User: What surface does my 63-residue minibinder cover? Its target is a secretion system C-terminal sorting domain-containing protein from unclassified Bacteroidota, possibly just one domain of it.

Target: MTDPCFNYTGVEENVSGTEDFSIFPNPTNGIFLIKSNNGINEIKIYNVLGEKIYKIKDCKQMKSIEINLSYYPKGVYFVKINDNNKIYTQKILIK

Starting binder: DEELDEELYRELKKEAKEKRKKLKKKGYDDEEIGERMKGIEDVVENNFSPSIVKRFREFIKSL

Modelled complex:
């Protein structure tokens, strides 16, 4: 039987994308920029209770979008970004 | 980075503790509180490293 642990090469990722996504500043005062090398199609943001508090659809594969959550309570939020191929999640702290 | 994740985790613990305290003040019993806290546990499980998830589970048990 073949041992599955050996697939590890599997990372030919070379990728390049340096960090396919980045969100800054983090921590933030509520205003932050999301950048993506692959483009962004949809953004969803959730609070710590799992409630979706913000959503943008049809972002047209833009590579950079500014979000303003300065009117929301301070705390931890989770940003899910869909580029039509993968979904990425990043945590942010609004202080 | 790891320093940011620790800061995020520390804030998350504060939010969890405050949520539980608020529910107790409203008179919910431990079972109802546990169900309402489940969303936070799910979020931690899906968004943090396994080591942080283990630490959060211990923290919730200690409450």
């Amino acid at each position: 039987m073949t041992d599955p642990c050996f697939n590890y090469t599997g990372v030919e990722e070379n990728v390049s994308g340096t960090e396919d996504f980045s969100i800054f500043p983090n921590p933030t005062n509520g205003i932050f920029l999301i950048k993506s090398n692959n483009g962004i199609n949809e953004i969803k943001i959730y609070n710590v209770l799992g409630e979706k508090i913000y959503k943008i659809k049809d972002c047209k594969q833009m590579k950079s979008i500014e979000i303003n959550l300065s009117y929301y309570p301070k705390g931890v939020y989770f940003v899910k970004i869909n580029d039509n191929n993968k979904i990425y999640t990043q945590k942010i702290l609004i202080k | 980075d790891e320093e940011l994740d620790e800061e995020l985790y520390r804030e998350l613990k504060k939010e969890a503790k405050e949520k539980r305290k608020k529910l107790k003040k409203k008179g919910y019993d431990d079972e109802e509180i546990g169900e309402r806290m489940k969303g936070i546990e799910d979020v931690v499980e899906n968004n943090f490293s396994p080591s942080i998830v283990k630490r959060f589970r211990e923290f919730i048990k200690s409450l």

Expert: It covers a largely hydrophobic patch formed by target V76, F78 and L93 on strands and V48 and L49 in a loop, along with N26, P27, G75 and the lysines K91 and K95. The binder meets it with helix 1, helix 2 and the following loop. Nothing here is measured: structures and outcomes alike are computed. Each trial is compared with the baseline, the best design so far.

User: Classify the F48V variant as affinity-enhancing, affinity-reducing or neutral.

Expert: Affinity-reducing, by prediction, so F48 stays. This binder residue sits in the loop after helix 2 and rests against target F78 and K91. With valine, the binder cannot be placed reliably. A short, branched side chain presumably fails to fill the space the ring occupies.

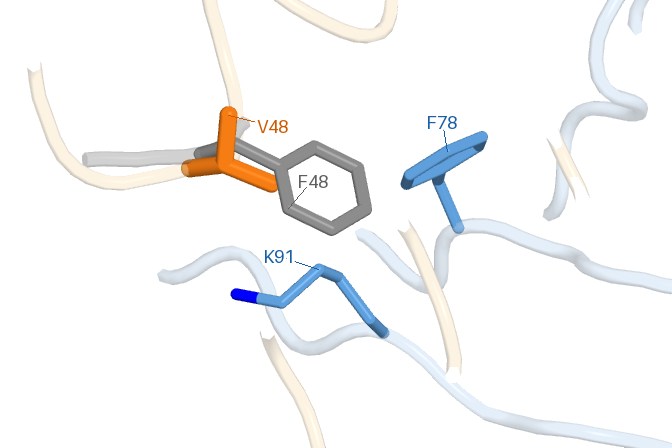
F48V laid onto the earlier pose, with the old side chain gray, the new one orange, and target F78 and K91 blue. These views use one predicted model apiece and draw its polar contacts as dashes; only those that persist from model to model count as bonds in the text.

User: Would ordering F48Y give me a better binder than I have now?

Expert: No, a predicted equivalent, and the baseline stands. Tyrosine keeps target F78, leaves K91 and hydrogen-bonds to the backbone of target V48. The pose shifts: binder E15 reaches target L49 and binder K19 pairs with target E51, while early helix 1 loses contacts with target P27, L93 and K95. These gains and losses may cancel.

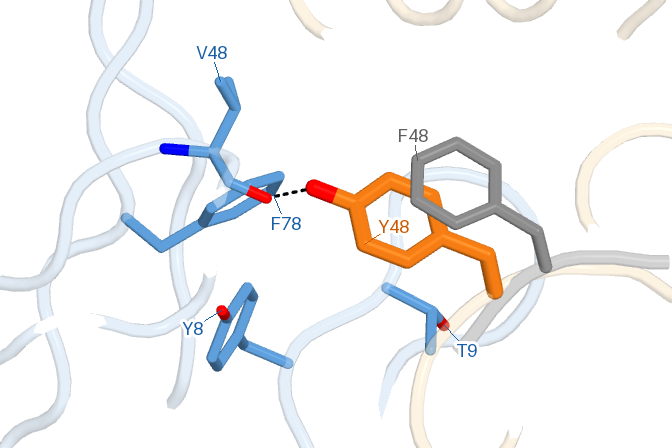
F48Y near target V48 and F78, with the old binder laid onto the new pose.

User: How does K19M change affinity for the target?

Expert: It is predicted to raise it, and K19M enters the baseline. In helix 1, both lysine and methionine lie against target L49, so the partner is unchanged. The likely benefit is that an uncharged, hydrophobic side chain suits a leucine neighbour better than one ending in a charge.

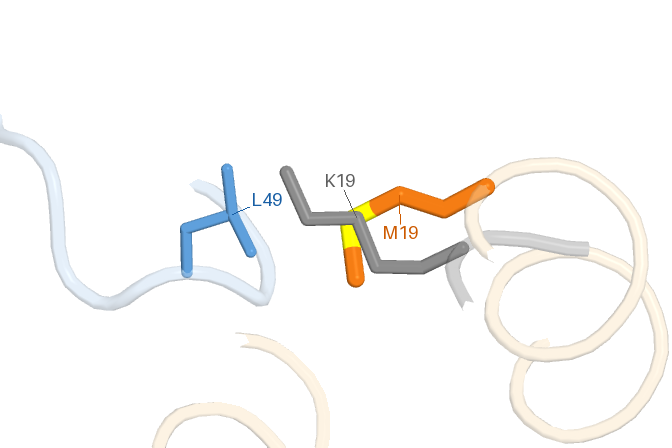
K19M beside target L49.

User: Is binding preserved in the E11K variant?

Expert: No, predicted binding is greatly reduced, and E11 stays. This helix 1 glutamate touches target G75, V76 and L93 in the baseline, whereas the lysine variant finds no dependable placement. Reversing the charge may bring repulsion from a target face that already carries several lysines.

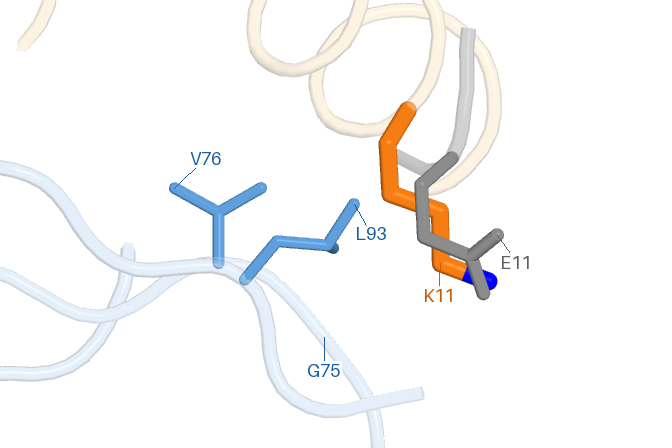
E11K with target G75, V76 and L93.

User: Is E15Q enhancing, reducing or neutral for affinity?

Expert: Neutral in the prediction, so it is not adopted. Glutamate and glutamine at this helix 1 position both touch target G75 and hydrogen-bond to the V76 backbone. They share a length and an oxygen that accepts hydrogen bonds, which suggests the charge is dispensable.

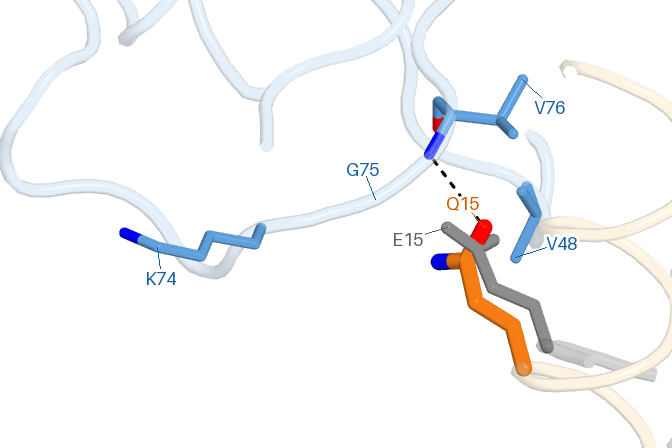
E15Q with target G75 and V76.

User: Would E15D be a better binder to order?

Expert: No, it is expected to be worse, and E15 remains. The variant has no trustworthy pose in which to trace the contacts with target G75 and V76. Aspartate keeps the charge but is a carbon shorter, so it may fall short of the V76 backbone.

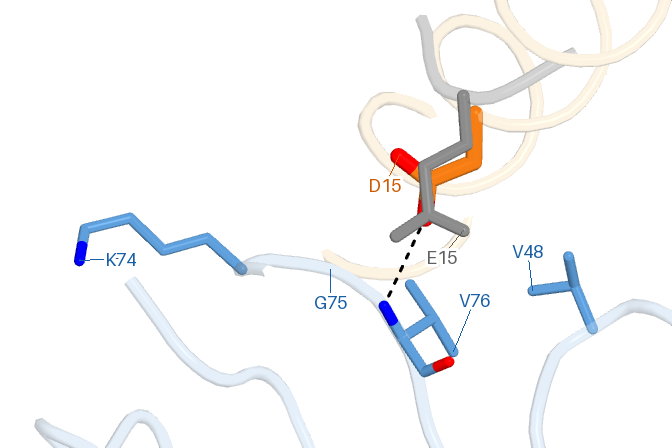
E15D beside target G75 and V76.

User: What does E15W do to affinity?

Expert: It lowers predicted affinity, leaving the baseline as it is. Again the binder's placement is uncertain. Tryptophan is bulky and has no side-chain oxygen to take over the bond to target V76. Taken together, these mutations suggest that position 15 needs an acceptor with glutamate's reach.

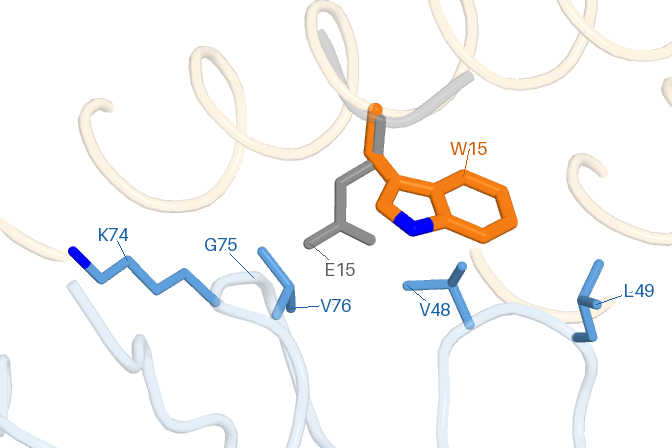
E15W among target V48, L49, G75 and V76.

User: Does binding hold up with V43T?

Expert: It is predicted to hold and greatly improve, so V43T is carried forward. Valine in helix 2 sits against target V48 and F78. Threonine keeps both contacts and adds a hydrogen bond to the V48 backbone. Binder I40 also gains target V48, while binder E11 loses target G75 and V76. The gain plausibly comes from keeping valine's shape while offering a hydroxyl to a polar backbone group amid hydrophobic side chains.

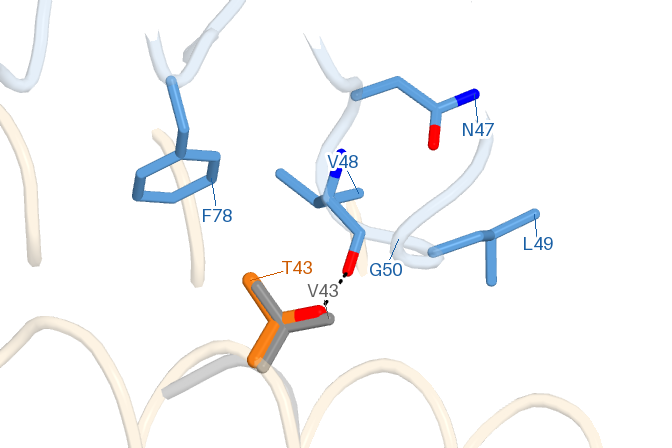
V43T with target V48, L49, G50 and F78.

User: How would you classify the binder mutation N47F?

Expert: Strongly affinity-reducing, as modelled, so the asparagine stays. At the end of helix 2, it touches target F78 and makes a backbone hydrogen bond with target K91. Phenylalanine retains both and adds packing against target T89 and K91. The contacts do not explain the drop.

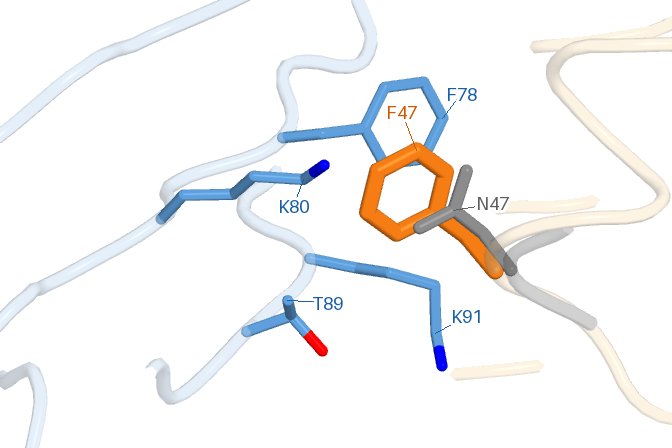
N47F with target F78, T89 and K91.

User: Would I get a better binder by ordering N46E?

Expert: No, an equivalent one by prediction, and N46 is kept. This helix 2 asparagine has no consistent partner on the target. Glutamate forms a salt bridge with target K80, and binder E11 regains target V76. Water competes for charged groups, which may be why the new pair brings no clear benefit.

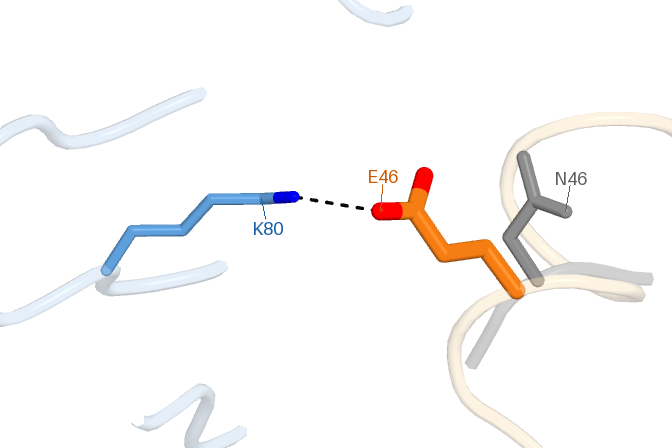
N46E beside target K80.

User: How does affinity respond to E7S?

Expert: It falls sharply in the prediction, so E7 stays. Early in helix 1, glutamate leans on target L93 and forms a salt bridge with K95. Serine holds neither. Binder L4 also loses target P27, though binder L12 gains target V76. Serine probably lacks the reach and charge to secure this end of the helix, but the trial does not separate the two.

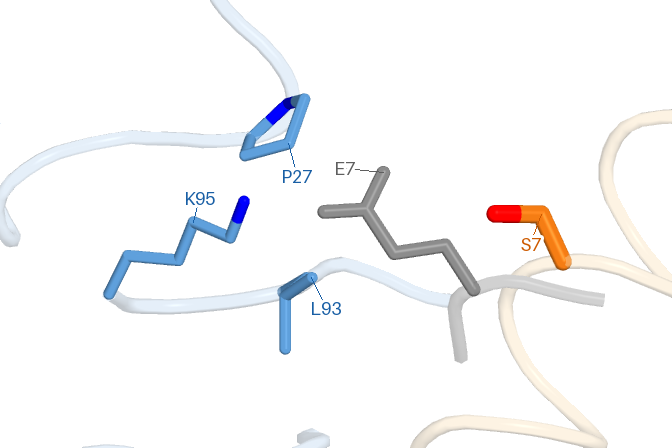
E7S with target P27, L93 and K95.

User: Is binding preserved with L4F?

Expert: Preserved and improved, by prediction, and L4F joins the baseline. Near the start of helix 1, leucine touches only target P27 at this stage, while phenylalanine spans N26, P27 and L93. Elsewhere, binder L12 gains target V76, binder T43 bonds to the target G50 backbone, and binder L8 loses target I92. The larger ring seems to bridge loop and strand, and may help seat the rest of the binder.

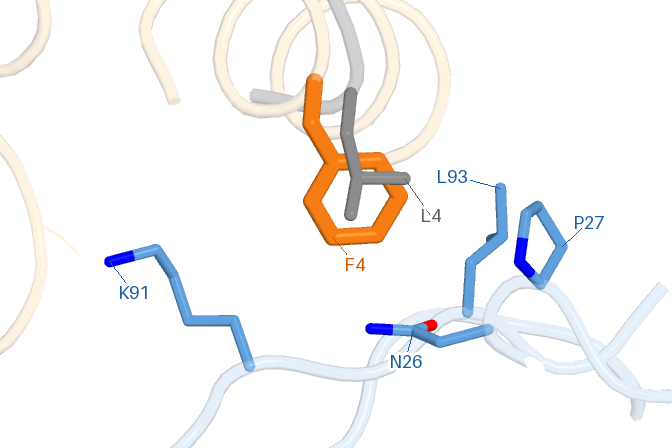
L4F with target N26, P27 and L93.

User: On this baseline, which class does binder N47F fall into?

Expert: Affinity-reducing, as computed, and it is left out. Phenylalanine keeps asparagine's contact with target F78 and the backbone bond with K91, and adds target K80 and T89. Once more it touches more of the target yet fares worse, for no reason evident in the contacts.

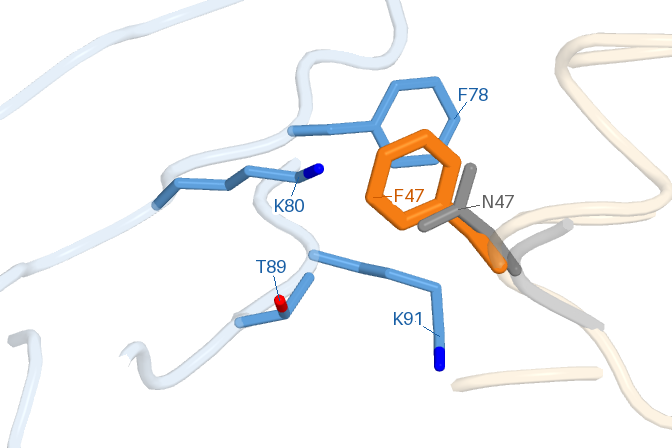
N47F among target F78, K80, T89 and K91.

User: Would ordering E15Q now improve on what I have?

Expert: No, expect an equivalent binder, so E15 stays. Glutamine again keeps the contact with target G75 and the bond to the V76 backbone, and binder E11 picks up target G75. This supports the reading that geometry matters more than charge here.

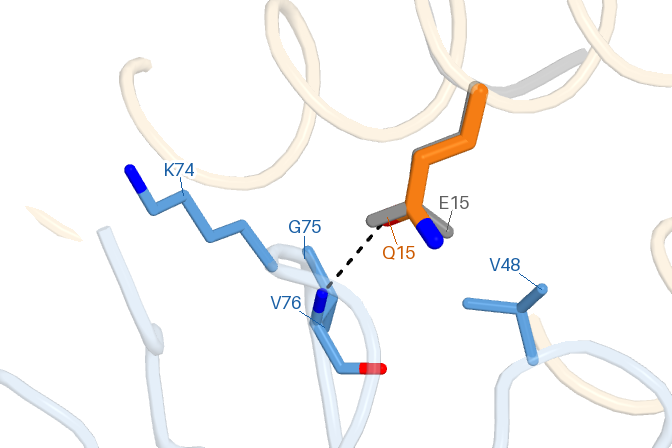
E15Q near target K74, G75 and V76.

User: How does M19R change affinity?

Expert: It is predicted to lower it greatly, and M19 is retained. Methionine lies against target L49, while the arginine variant cannot be positioned with confidence. Both lysine and arginine fare worse than methionine, which suggests that a positive charge is unwelcome beside this leucine.

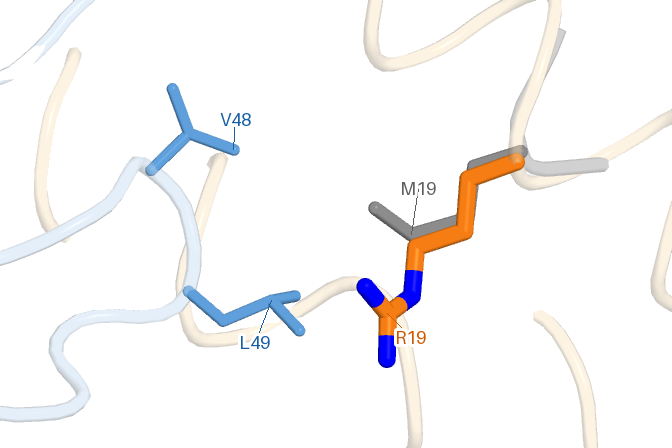
M19R laid onto the earlier pose, beside target V48 and L49.

User: Does the E11V variant retain binding?

Expert: Yes, predicted binding is essentially preserved, and the baseline is unchanged. Glutamate now touches only target L93. Valine reaches V76 as well, and binder R36 gains target L49. Since the negative charge can go, the earlier E11K result more likely reflects adding lysine than losing glutamate.

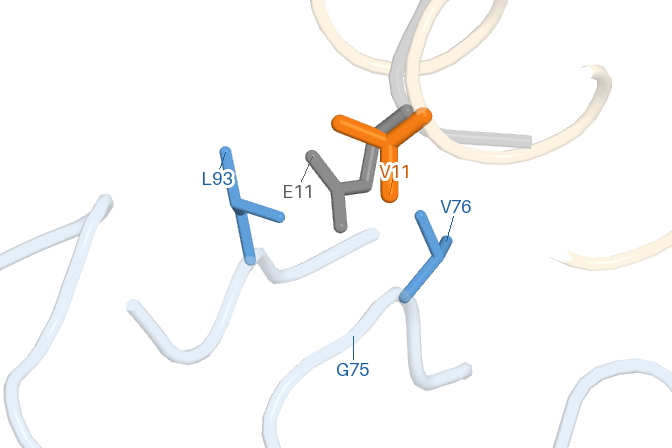
E11V with target V76 and L93.

User: Classify L12D by its effect on affinity.

Expert: Strongly affinity-reducing in the prediction, so L12 stays. This helix 1 leucine nestles against target V48 and V76. With aspartate, the binder adopts a different pose, in which the new side chain forms a salt bridge with target K80. Burying a charge against those valines is probably too costly for the original arrangement.

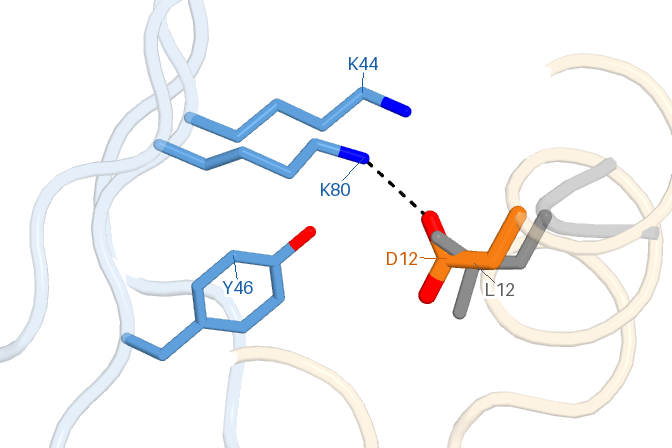
L12D near target K44, Y46 and K80, with the old binder laid onto the new pose.

User: Would F48Y on the present baseline give me a better binder?

Expert: No, a far worse one is predicted, and F48 stays. Tyrosine touches target F78 and K91 just as phenylalanine does, while binder L12 loses target V76. Its earlier bond to the target V48 backbone is absent, perhaps because binder T43 now bonds there, leaving the hydroxyl without a partner. A mutation that is neutral in one design can be costly in another.

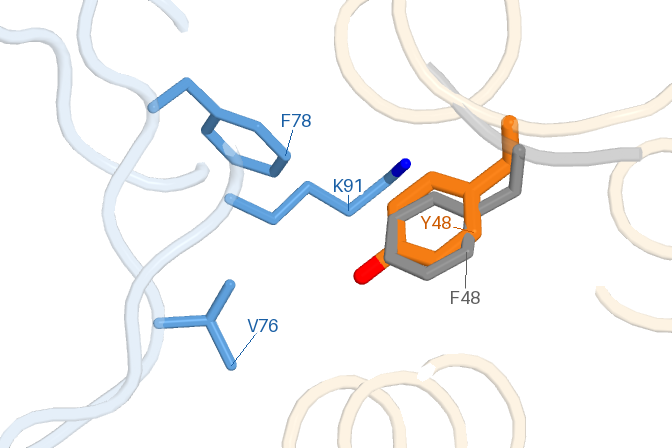
F48Y with target V76, F78 and K91.

User: Which design comes out best overall?

Expert: The one carrying L4F, K19M and V43T. It is predicted to bind far better than the start, and its interface is modelled with confidence.

Final binder: DEEFDEELYRELKKEAKEMRKKLKKKGYDDEEIGERMKGIEDTVENNFSPSIVKRFREFIKSL

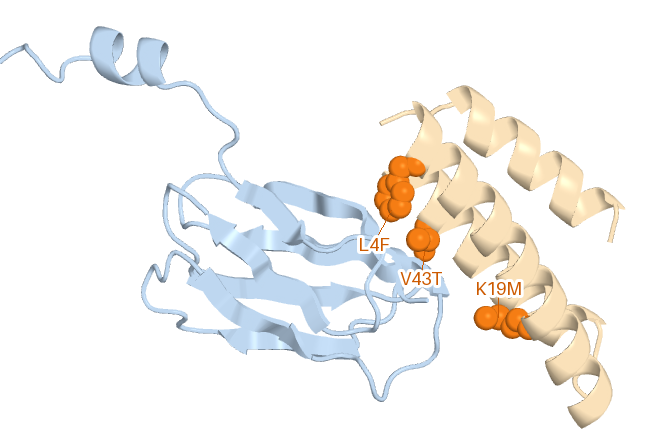
The whole final complex, with the target pale blue, the binder pale orange, and the side chains changed by L4F, K19M and V43T as orange spheres.

User: What does this target want from a binder?

Expert: The predictions favor a hydrophobic face with well-placed polar groups. On binder helix 1, that means aromatic F4 against target N26, P27 and L93, L8 and L12 around target V76, and uncharged M19 beside target L49. Binder I40 covers target V48 and L49, and binder F48 meets target F78 and K91.

Among polar groups, they favor binder T43 bonding to the backbone of target V48 and G50, and glutamate or glutamine at 15 reaching the target V76 backbone. Binder N47 is preferred to phenylalanine, while binder D5 and E7 pair with target K91 and K95, respectively. The roles of binder D5, L8 and I40 rest on contacts alone, since no trial changes them. Binder position 11 tolerates valine, and 46 tolerates glutamate.

The predictions argue against a positive charge at binder positions 11 or 19, aspartate at 12, serine at 7, a shorter or much bulkier side chain at 15, and valine at 48, or tyrosine there in the final design.